The target is an Hpt domain-containing protein from Zooshikella, possibly a single domain of it.

Target sequence: MEHIDLAALQELQEVMEDEYNQLVETFIRDSEQRIAAMDEALAEHDAEQMRELAHSLKGSCLNMFITPLAHLAREIENLARERQLEPISPLILGLQQEFKTVSRLLKETLTD

Starting nanobody, numbered sequentially rather than by an antibody scheme: EVQLVESGGGLVQAGGSLRLSCVASGITISDIVLAWYRQPPGNERDWVATIVAVEKAYADSVKGRFTVSRDNAKNTLYLQMNSLEPEDTATYYCWDAYTQIWGQGTLVTVSS

Modelled complex:
Amino acid sequence: MEHIDLAALQELQEVMEDEYNQLVETFIRDSEQRIAAMDEALAEHDAEQMRELAHSLKGSCLNMFITPLAHLAREIENLARERQLEPISPLILGLQQEFKTVSRLLKETLTD
Amino acid sequence: EVQLVESGGGLVQAGGSLRLSCVASGITISDIVLAWYRQPPGNERDWVATIVAVEKAYADSVKGRFTVSRDNAKNTLYLQMNSLEPEDTATYYCWDAYTQIWGQGTLVTVSS
């Protein structure tokens, strides 16, 4: 299974040149913060905050060609919009596991 | 091509049991988030159960009666349904969060 479209990411890297590493590092930091905030939103039963976090994460993943992570975020966004929080907890677990894989792969694309 | 094919549905009396199967092809199920949903006649789709690695989650309406499991060697997701009630009557679908592929569904009818 392809976690990231690496061919598309390589094209982005060629366009960004010296700024690519900062793009990746910013994505990882922001995504880490959003995912952590989802745990808090779930604990507080805050469906609106969950929807906003999931929407933002989905957008960032699509811009970086990270389709499986974007799909998980989209489902969380959909459930939060309908205020159906029950099924979100296991999806956050899946999101955390996928993000760990994606983060490792992105770091491997960094240049010194 | 990714396909999910459900089977094992049928007519059963209240209090009975059924085991549903979802056989996957074109994808390895050990690495993904899988769920069961159901659609009662004339109603919207409801979440039933999700499995993420070894973690399992259930809708409140089925807790203690239904068990989701995965057999990686057979590339198959299961739903064991015990103590069936007429309210469990629905078409049951398996779903893969990563590809967002649905199965074709299998009908469960629980009588009297």

Every structure and every change in binding described here is a prediction, and none has been measured.

## Gln100Glu

Q: The binder's Gln100, in CDR3, lies against the target's His71 and hydrogen-bonds to its Arg74. What does Gln100Glu do?

A: Computed binding goes up, and this mutant becomes the parent, the design on which further swaps are made. Glutamate keeps the His71 contact and forms a salt bridge with Arg74, which probably explains its edge over neutral glutamine. The binder's Ala97 also meets the target's Leu72.

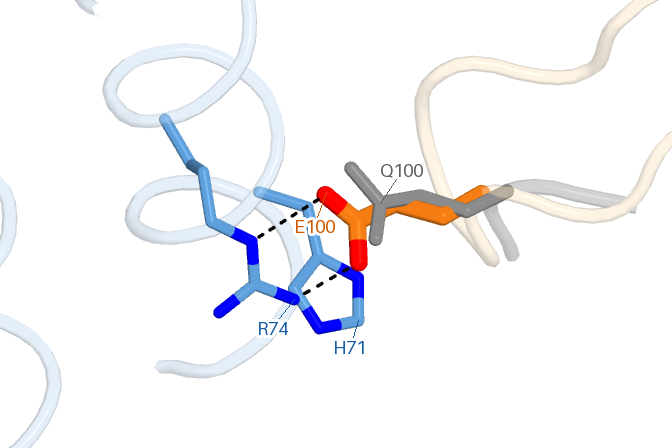
Gln100Glu beside the target's His71 and Arg74, with the old side chain gray, the new one orange and target residues blue. Each close-up shows one of several predicted models, with close polar atoms joined by dashes; the description keeps to bonds found in a majority of the models.

## Ala57His with Ala97Gly

Q: In the binder, Ala57 of CDR2 touches the target's Pro90, and Ala97 of CDR3 touches its Leu72. How do Ala57His and Ala97Gly fare together?

A: The pair sends computed binding up, and both swaps enter the parent. His57 stays on Pro90, now joined by the binder's Trp47, while Gly97 only grazes the target's Pro68, His71 and Leu72. The binder's Glu100 ends up near the like-charged target Glu75. Better coverage of Pro90 or a less crowded CDR3 could be responsible, but neither swap can be credited alone.

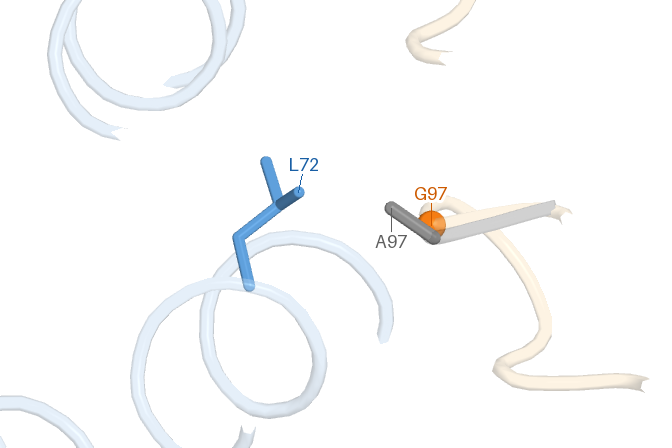
Ala97Gly beside the target's Leu72.

## His57Tyr

Q: With the binder's His57 resting on the target's Pro90, what comes of His57Tyr?

A: Computed binding goes down sharply, so histidine stays. The mutant cannot be placed reliably on the target. The longer tyrosine may not fit here, but there are no dependable contacts to confirm this.

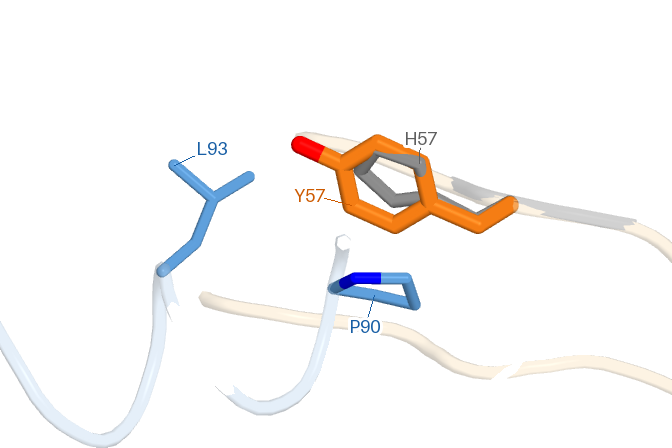
His57Tyr, overlaid on the parent's pose, near the target's Pro90 and Leu93.

## Tyr98Ile

Q: The binder's Tyr98, in CDR3, contacts the target's Met1, His3 and Pro68. It hydrogen-bonds to His3 and, through a backbone bond, to His71. What follows from Tyr98Ile?

A: Computed binding goes down, and the parent stands. Isoleucine retains Pro68 and the His71 bond but loses Met1 and His3. A shorter side chain with no hydroxyl apparently cannot hold the target's N-terminus.

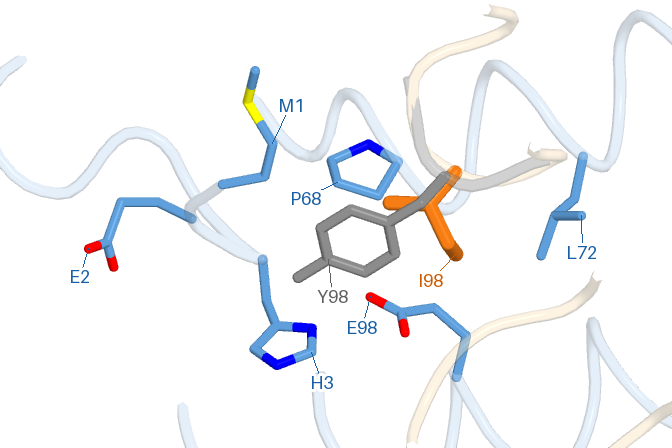
Tyr98Ile among the target's Met1, Glu2, His3, Pro68, Leu72 and Glu98.

## Tyr98Thr

Q: The same binder tyrosine spans the gap from the target's Pro68 to its Met1 and His3. How does Tyr98Thr compare with the parent?

A: Here computed binding goes down a long way, and the swap is dropped. Like isoleucine, threonine keeps only Pro68 and the backbone bond to His71. Its hydroxyl probably sits too close to the main chain to replace tyrosine's, and it offers less nonpolar surface than isoleucine.

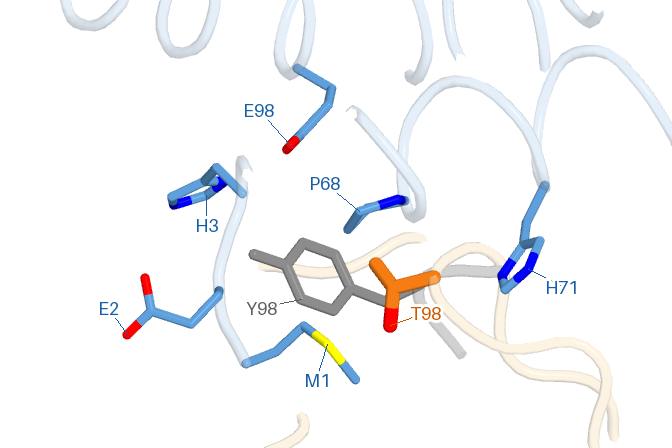
Tyr98Thr with the target's Met1, Glu2, His3, Pro68, His71 and Glu98.

## Tyr98Asp

Q: What if Tyr98Asp puts a charge where the binder's ring meets the target's Met1, His3 and Pro68?

A: Computed binding goes down steeply, and tyrosine remains. No trustworthy arrangement of the complex emerges. Plausibly, aspartate both gives up the ring's contacts and brings a negative charge near the target's Glu2 and Glu98.

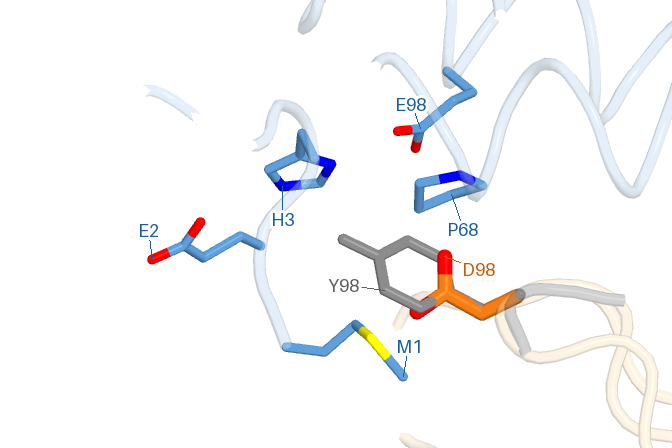
Tyr98Asp, overlaid on the parent's pose, near the target's Met1, Glu2, His3, Pro68 and Glu98.

## Ala59Tyr

Q: The binder's Ala59, in CDR2, just brushes the target's Glu86. What is the effect of Ala59Tyr?

A: With tyrosine, computed binding goes down, so alanine is kept. The ring does lie against Glu86, and the binder's Tyr98 gains a hydrogen bond to the backbone of the target's Glu2. These gains leave the decline unexplained, though covering a charged group can cost it favorable contact with water.

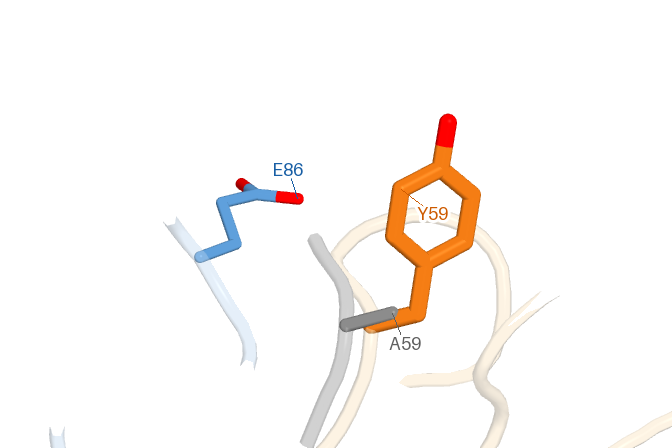
Ala59Tyr beside the target's Glu86.

## Glu55Ala

Q: The binder's Glu55, in CDR2, leans on the target's Leu93. Where does Glu55Ala take the design?

A: It takes computed binding down, and the parent is unchanged. Alanine makes no lasting contact with the target, and a new hydrogen bond from the binder's Tyr98 to the target's Glu98 does not compensate. Glutamate's carbon stem probably supplies useful packing against leucine.

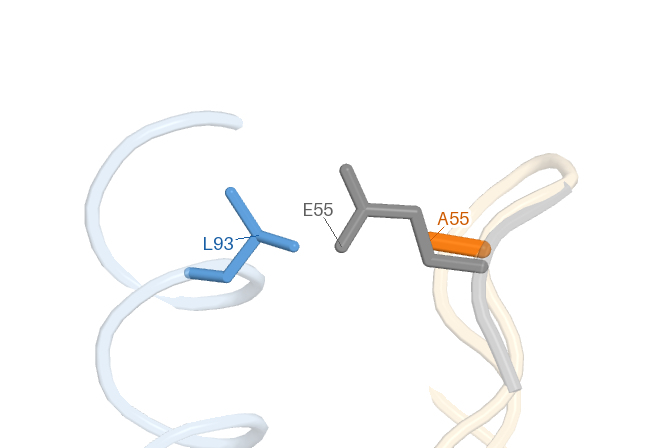
Glu55Ala near the target's Leu93.

## Thr50Met

Q: Thr50, in the binder's CDR2, sits against the target's Pro90. What happens with Thr50Met?

A: Computed binding goes up, and Met50 joins the parent. It reaches the target's Leu91 as well as Pro90, suggesting that a flexible, nonpolar chain fills this hydrophobic patch better.

Other contacts shift too. The binder's Ile32 meets the target's Met1, and its Arg45 makes a backbone hydrogen bond with the target's Gln84, while its Tyr98 leaves His3. Binder Glu100 moves away from target Glu75, but binder Glu44 approaches the like-charged target Glu82.

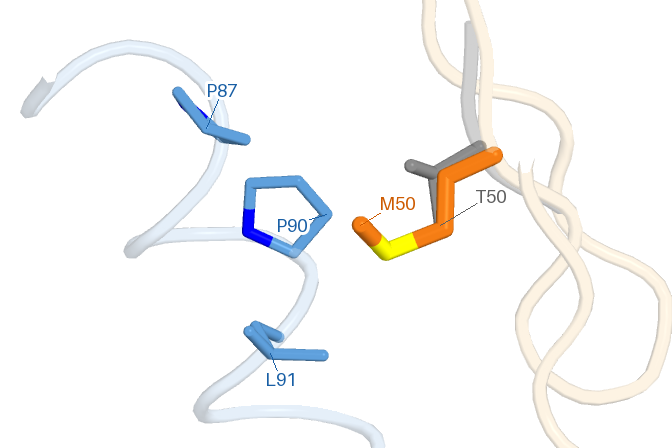
Thr50Met with the target's Pro87, Pro90 and Leu91.

## Gly97Ser

Q: The binder's Gly97 makes only glancing contact with the target's Pro68, His71 and Leu72. What does Gly97Ser bring?

A: Computed binding holds about level, and the parent keeps glycine. Serine touches Leu72 and makes a backbone hydrogen bond with His71, while the binder's Tyr98 loses its bond to the backbone of the target's Glu2. A small side chain seems to fit, with gains and losses roughly cancelling.

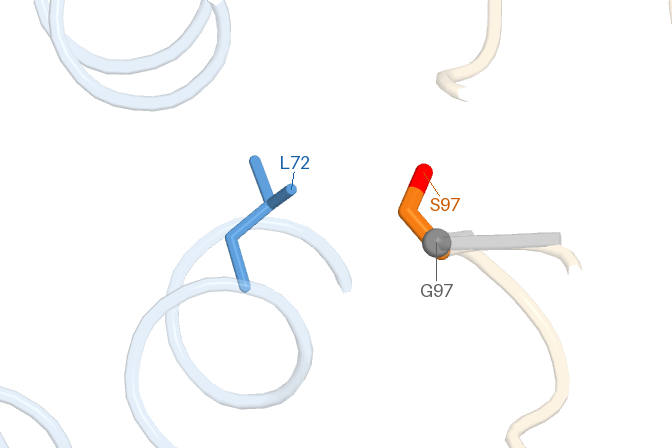
Gly97Ser beside the target's Leu72.

## Gly97Arg

Q: At that same lightly touching glycine, by the target's Pro68, His71 and Leu72, how does Gly97Arg fare?

A: There is a large change: computed binding goes down, and the mutant is set aside. Arginine contacts Pro68 and Leu72, makes a backbone bond with His71 and forms a salt bridge with the target's Glu98. Yet the binder's Ile32 leaves Met1, its Tyr98 loses the His71 bond, and its Glu100 no longer lies against Arg74. The added bulk seems to displace its neighbors.

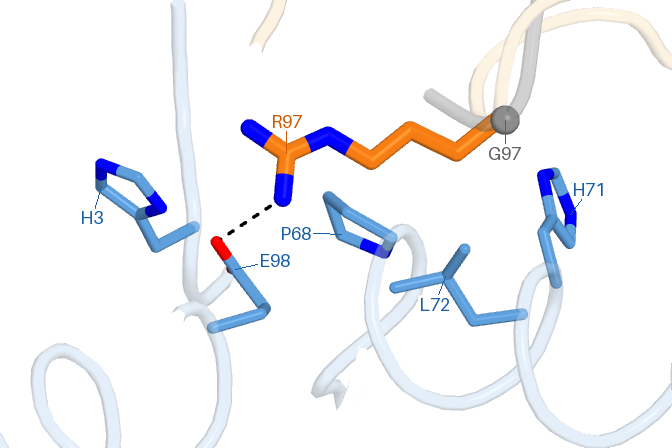
Gly97Arg among the target's His3, Pro68, His71, Leu72 and Glu98.

## Asp31Gly

Q: Asp31, in the binder's CDR1, scarcely reaches the target's Met1. What is the result of Asp31Gly?

A: Computed binding is essentially unchanged, and the swap is not carried forward. Glycine has no persistent target contact, and the aspartate probably contributes little to begin with.

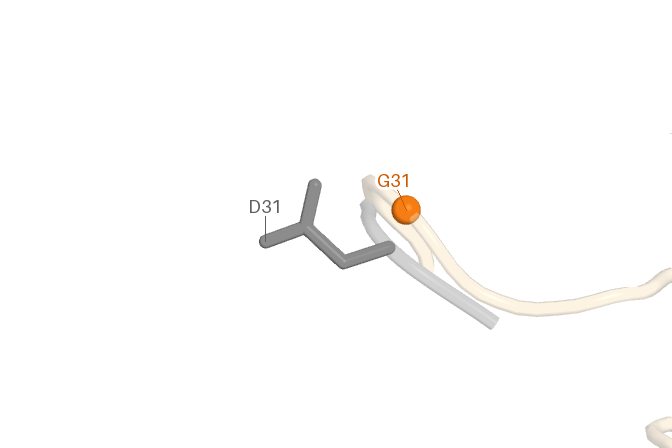
Asp31Gly, with no target residue near enough to be drawn.

## Ala59Val with Tyr98His

Q: The binder's Ala59 grazes the target's Glu86. Its Tyr98 now contacts the target's Met1, Glu2 and Pro68, with hydrogen bonds to the Glu2 backbone and to His71. What do Ala59Val and Tyr98His do together?

A: Together they bring computed binding down, and neither is kept. Val59 finds no stable contact, and the binder's Asp60 loses its backbone bond with Glu86. His98 retains Met1, Pro68 and the Glu2 bond, but gives up the packing against Glu2 and the His71 bond. Either site could account for the decline.

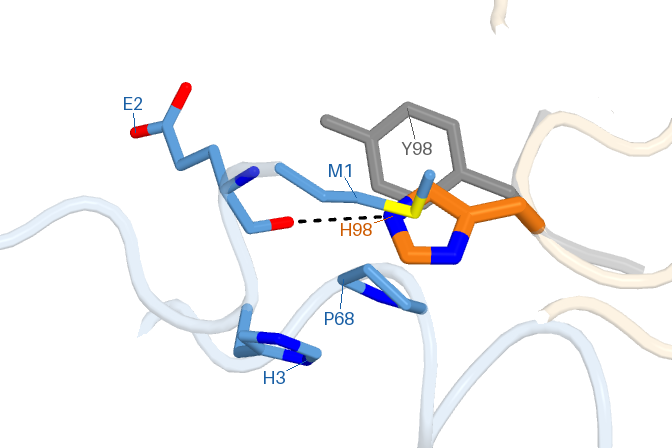
Tyr98His with the target's Met1, Glu2, His3 and Pro68.

## Gly97Leu

Q: The binder's Gly97 skims the target's Pro68, His71 and Leu72. How does the nonpolar swap Gly97Leu turn out?

A: Computed binding goes down heavily, leaving glycine in place. Leucine meets the target's Leu72 and Leu91, but the binder's Val33 and Trp95 lose those same partners, and its Ile32 loses Met1. Since arginine also fares badly and serine is tolerated, size is the likely problem.

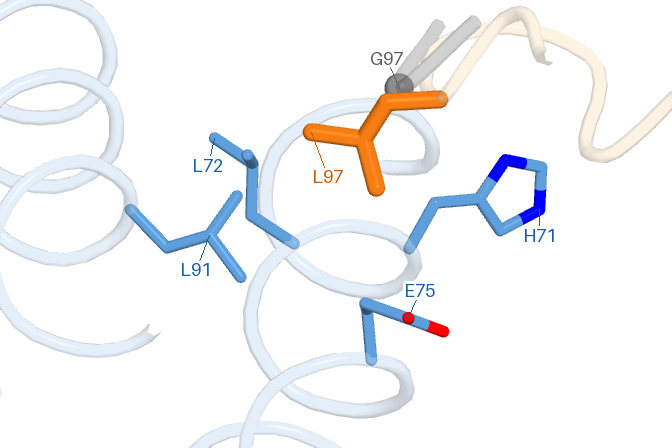
Gly97Leu among the target's His71, Leu72, Glu75 and Leu91.

## Val52Phe

Q: Val52, in the binder's CDR2, nestles against the target's Pro90 and Leu93. What does Val52Phe change?

A: Computed binding goes down by a wide margin, so valine stays. The ring leaves Pro90 and lies along the target's Leu93, Gly94 and Gln97. The binder's Arg45 and Trp47 lose their backbone bonds with Gln84, and its Tyr98 trades the target's Glu2 bond for Glu98. Although the binder's Ile27 gains Met1, the pattern suggests that the ring pushes the whole binder out of position.

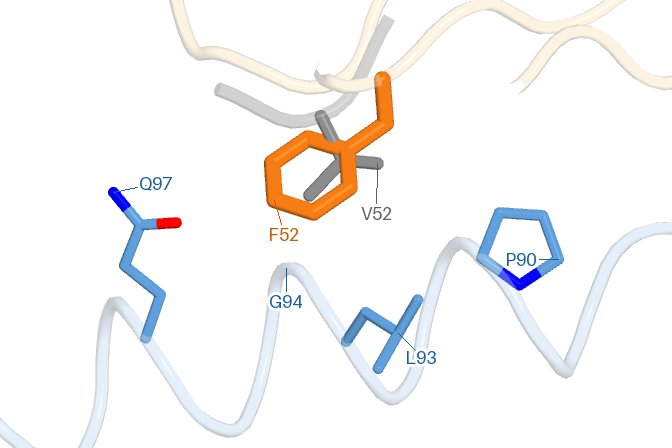
Val52Phe with the target's Pro90, Leu93, Gly94 and Gln97.

## Glu100Gly

Q: The binder's Glu100 lies against the target's His71 and Arg74, forming a salt bridge with the arginine. What comes of Glu100Gly?

A: Computed binding goes up, making this mutant the parent. Glycine hardly touches either residue, but the binder's neighboring Thr99 gains a backbone hydrogen bond with His71. Glycine may let the loop settle closer, and it removes an acid from the vicinity of the target's Glu75. Although glutamate outperforms glutamine here, its salt bridge proves dispensable.

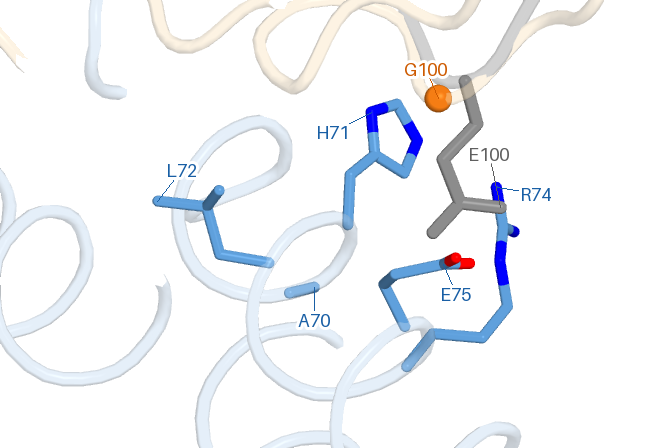
Glu100Gly near the target's Ala70, His71, Leu72, Arg74 and Glu75.

## Val52Ile

Q: The binder's Val52 touches both Pro90 and Leu93 of the target. What does one more carbon do, in Val52Ile?

A: Computed binding goes down, and valine is retained. Isoleucine keeps Pro90 but loses Leu93, whereas phenylalanine does the reverse. Of the three, valine alone appears to have the shape to meet both.

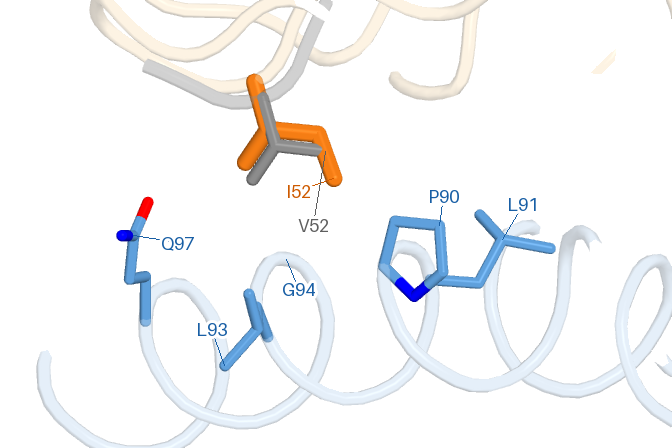
Val52Ile with the target's Pro90, Leu91, Leu93, Gly94 and Gln97.

## What this target wants

The best design carries Thr50Met, Ala57His, Ala97Gly and Gln100Gly, the last by way of glutamate. Its computed binding is far above that of the starting nanobody, and its interface is predicted with confidence.

Final sequence: EVQLVESGGGLVQAGGSLRLSCVASGITISDIVLAWYRQPPGNERDWVAMIVAVEKHYADSVKGRFTVSRDNAKNTLYLQMNSLEPEDTATYYCWDGYTGIWGQGTLVTVSS

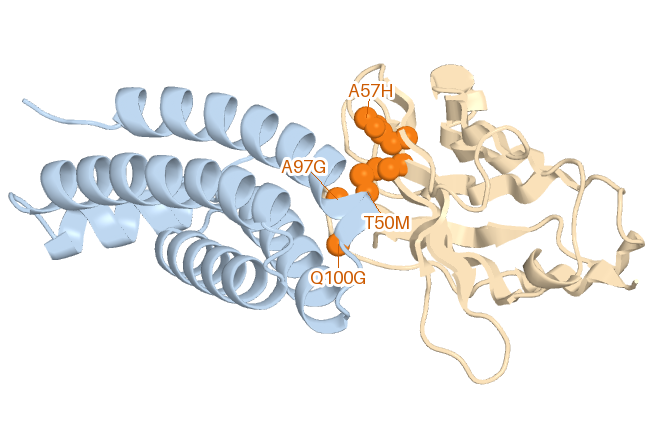
The final complex, with the target pale blue, the binder pale orange and side chains that differ from the start as orange spheres.

The predictions favor closely fitted packing over the target's Pro90, Leu91 and Leu93. In the binder, that means flexible methionine at 50, compact valine at 52, histidine rather than tyrosine at 57, and Glu55 kept rather than trimmed to alanine.

In CDR3 they favor tyrosine at 98, reaching from the target's Pro68 to its N-terminus. They also favor a very small residue at 97 and glycine at 100, with binder residues 98 and 99 making backbone bonds to the target's His71.

Several binder residues support the modelled interface without having been tested. Val33 touches the target's Leu72, Trp95 meets Glu75 and Leu91, and Tyr37 hydrogen-bonds to Glu75. Arg45 forms salt bridges with the target's Glu75 and Glu82, while Trp47 and Asp60 engage the stretch from Gln84 to Pro87.

The predictions argue against added bulk at binder positions 52, 59 and 97, and against shorter replacements for Tyr98. On this surface, a new contact, even a salt bridge, seems to be worth little if it dislodges those around it.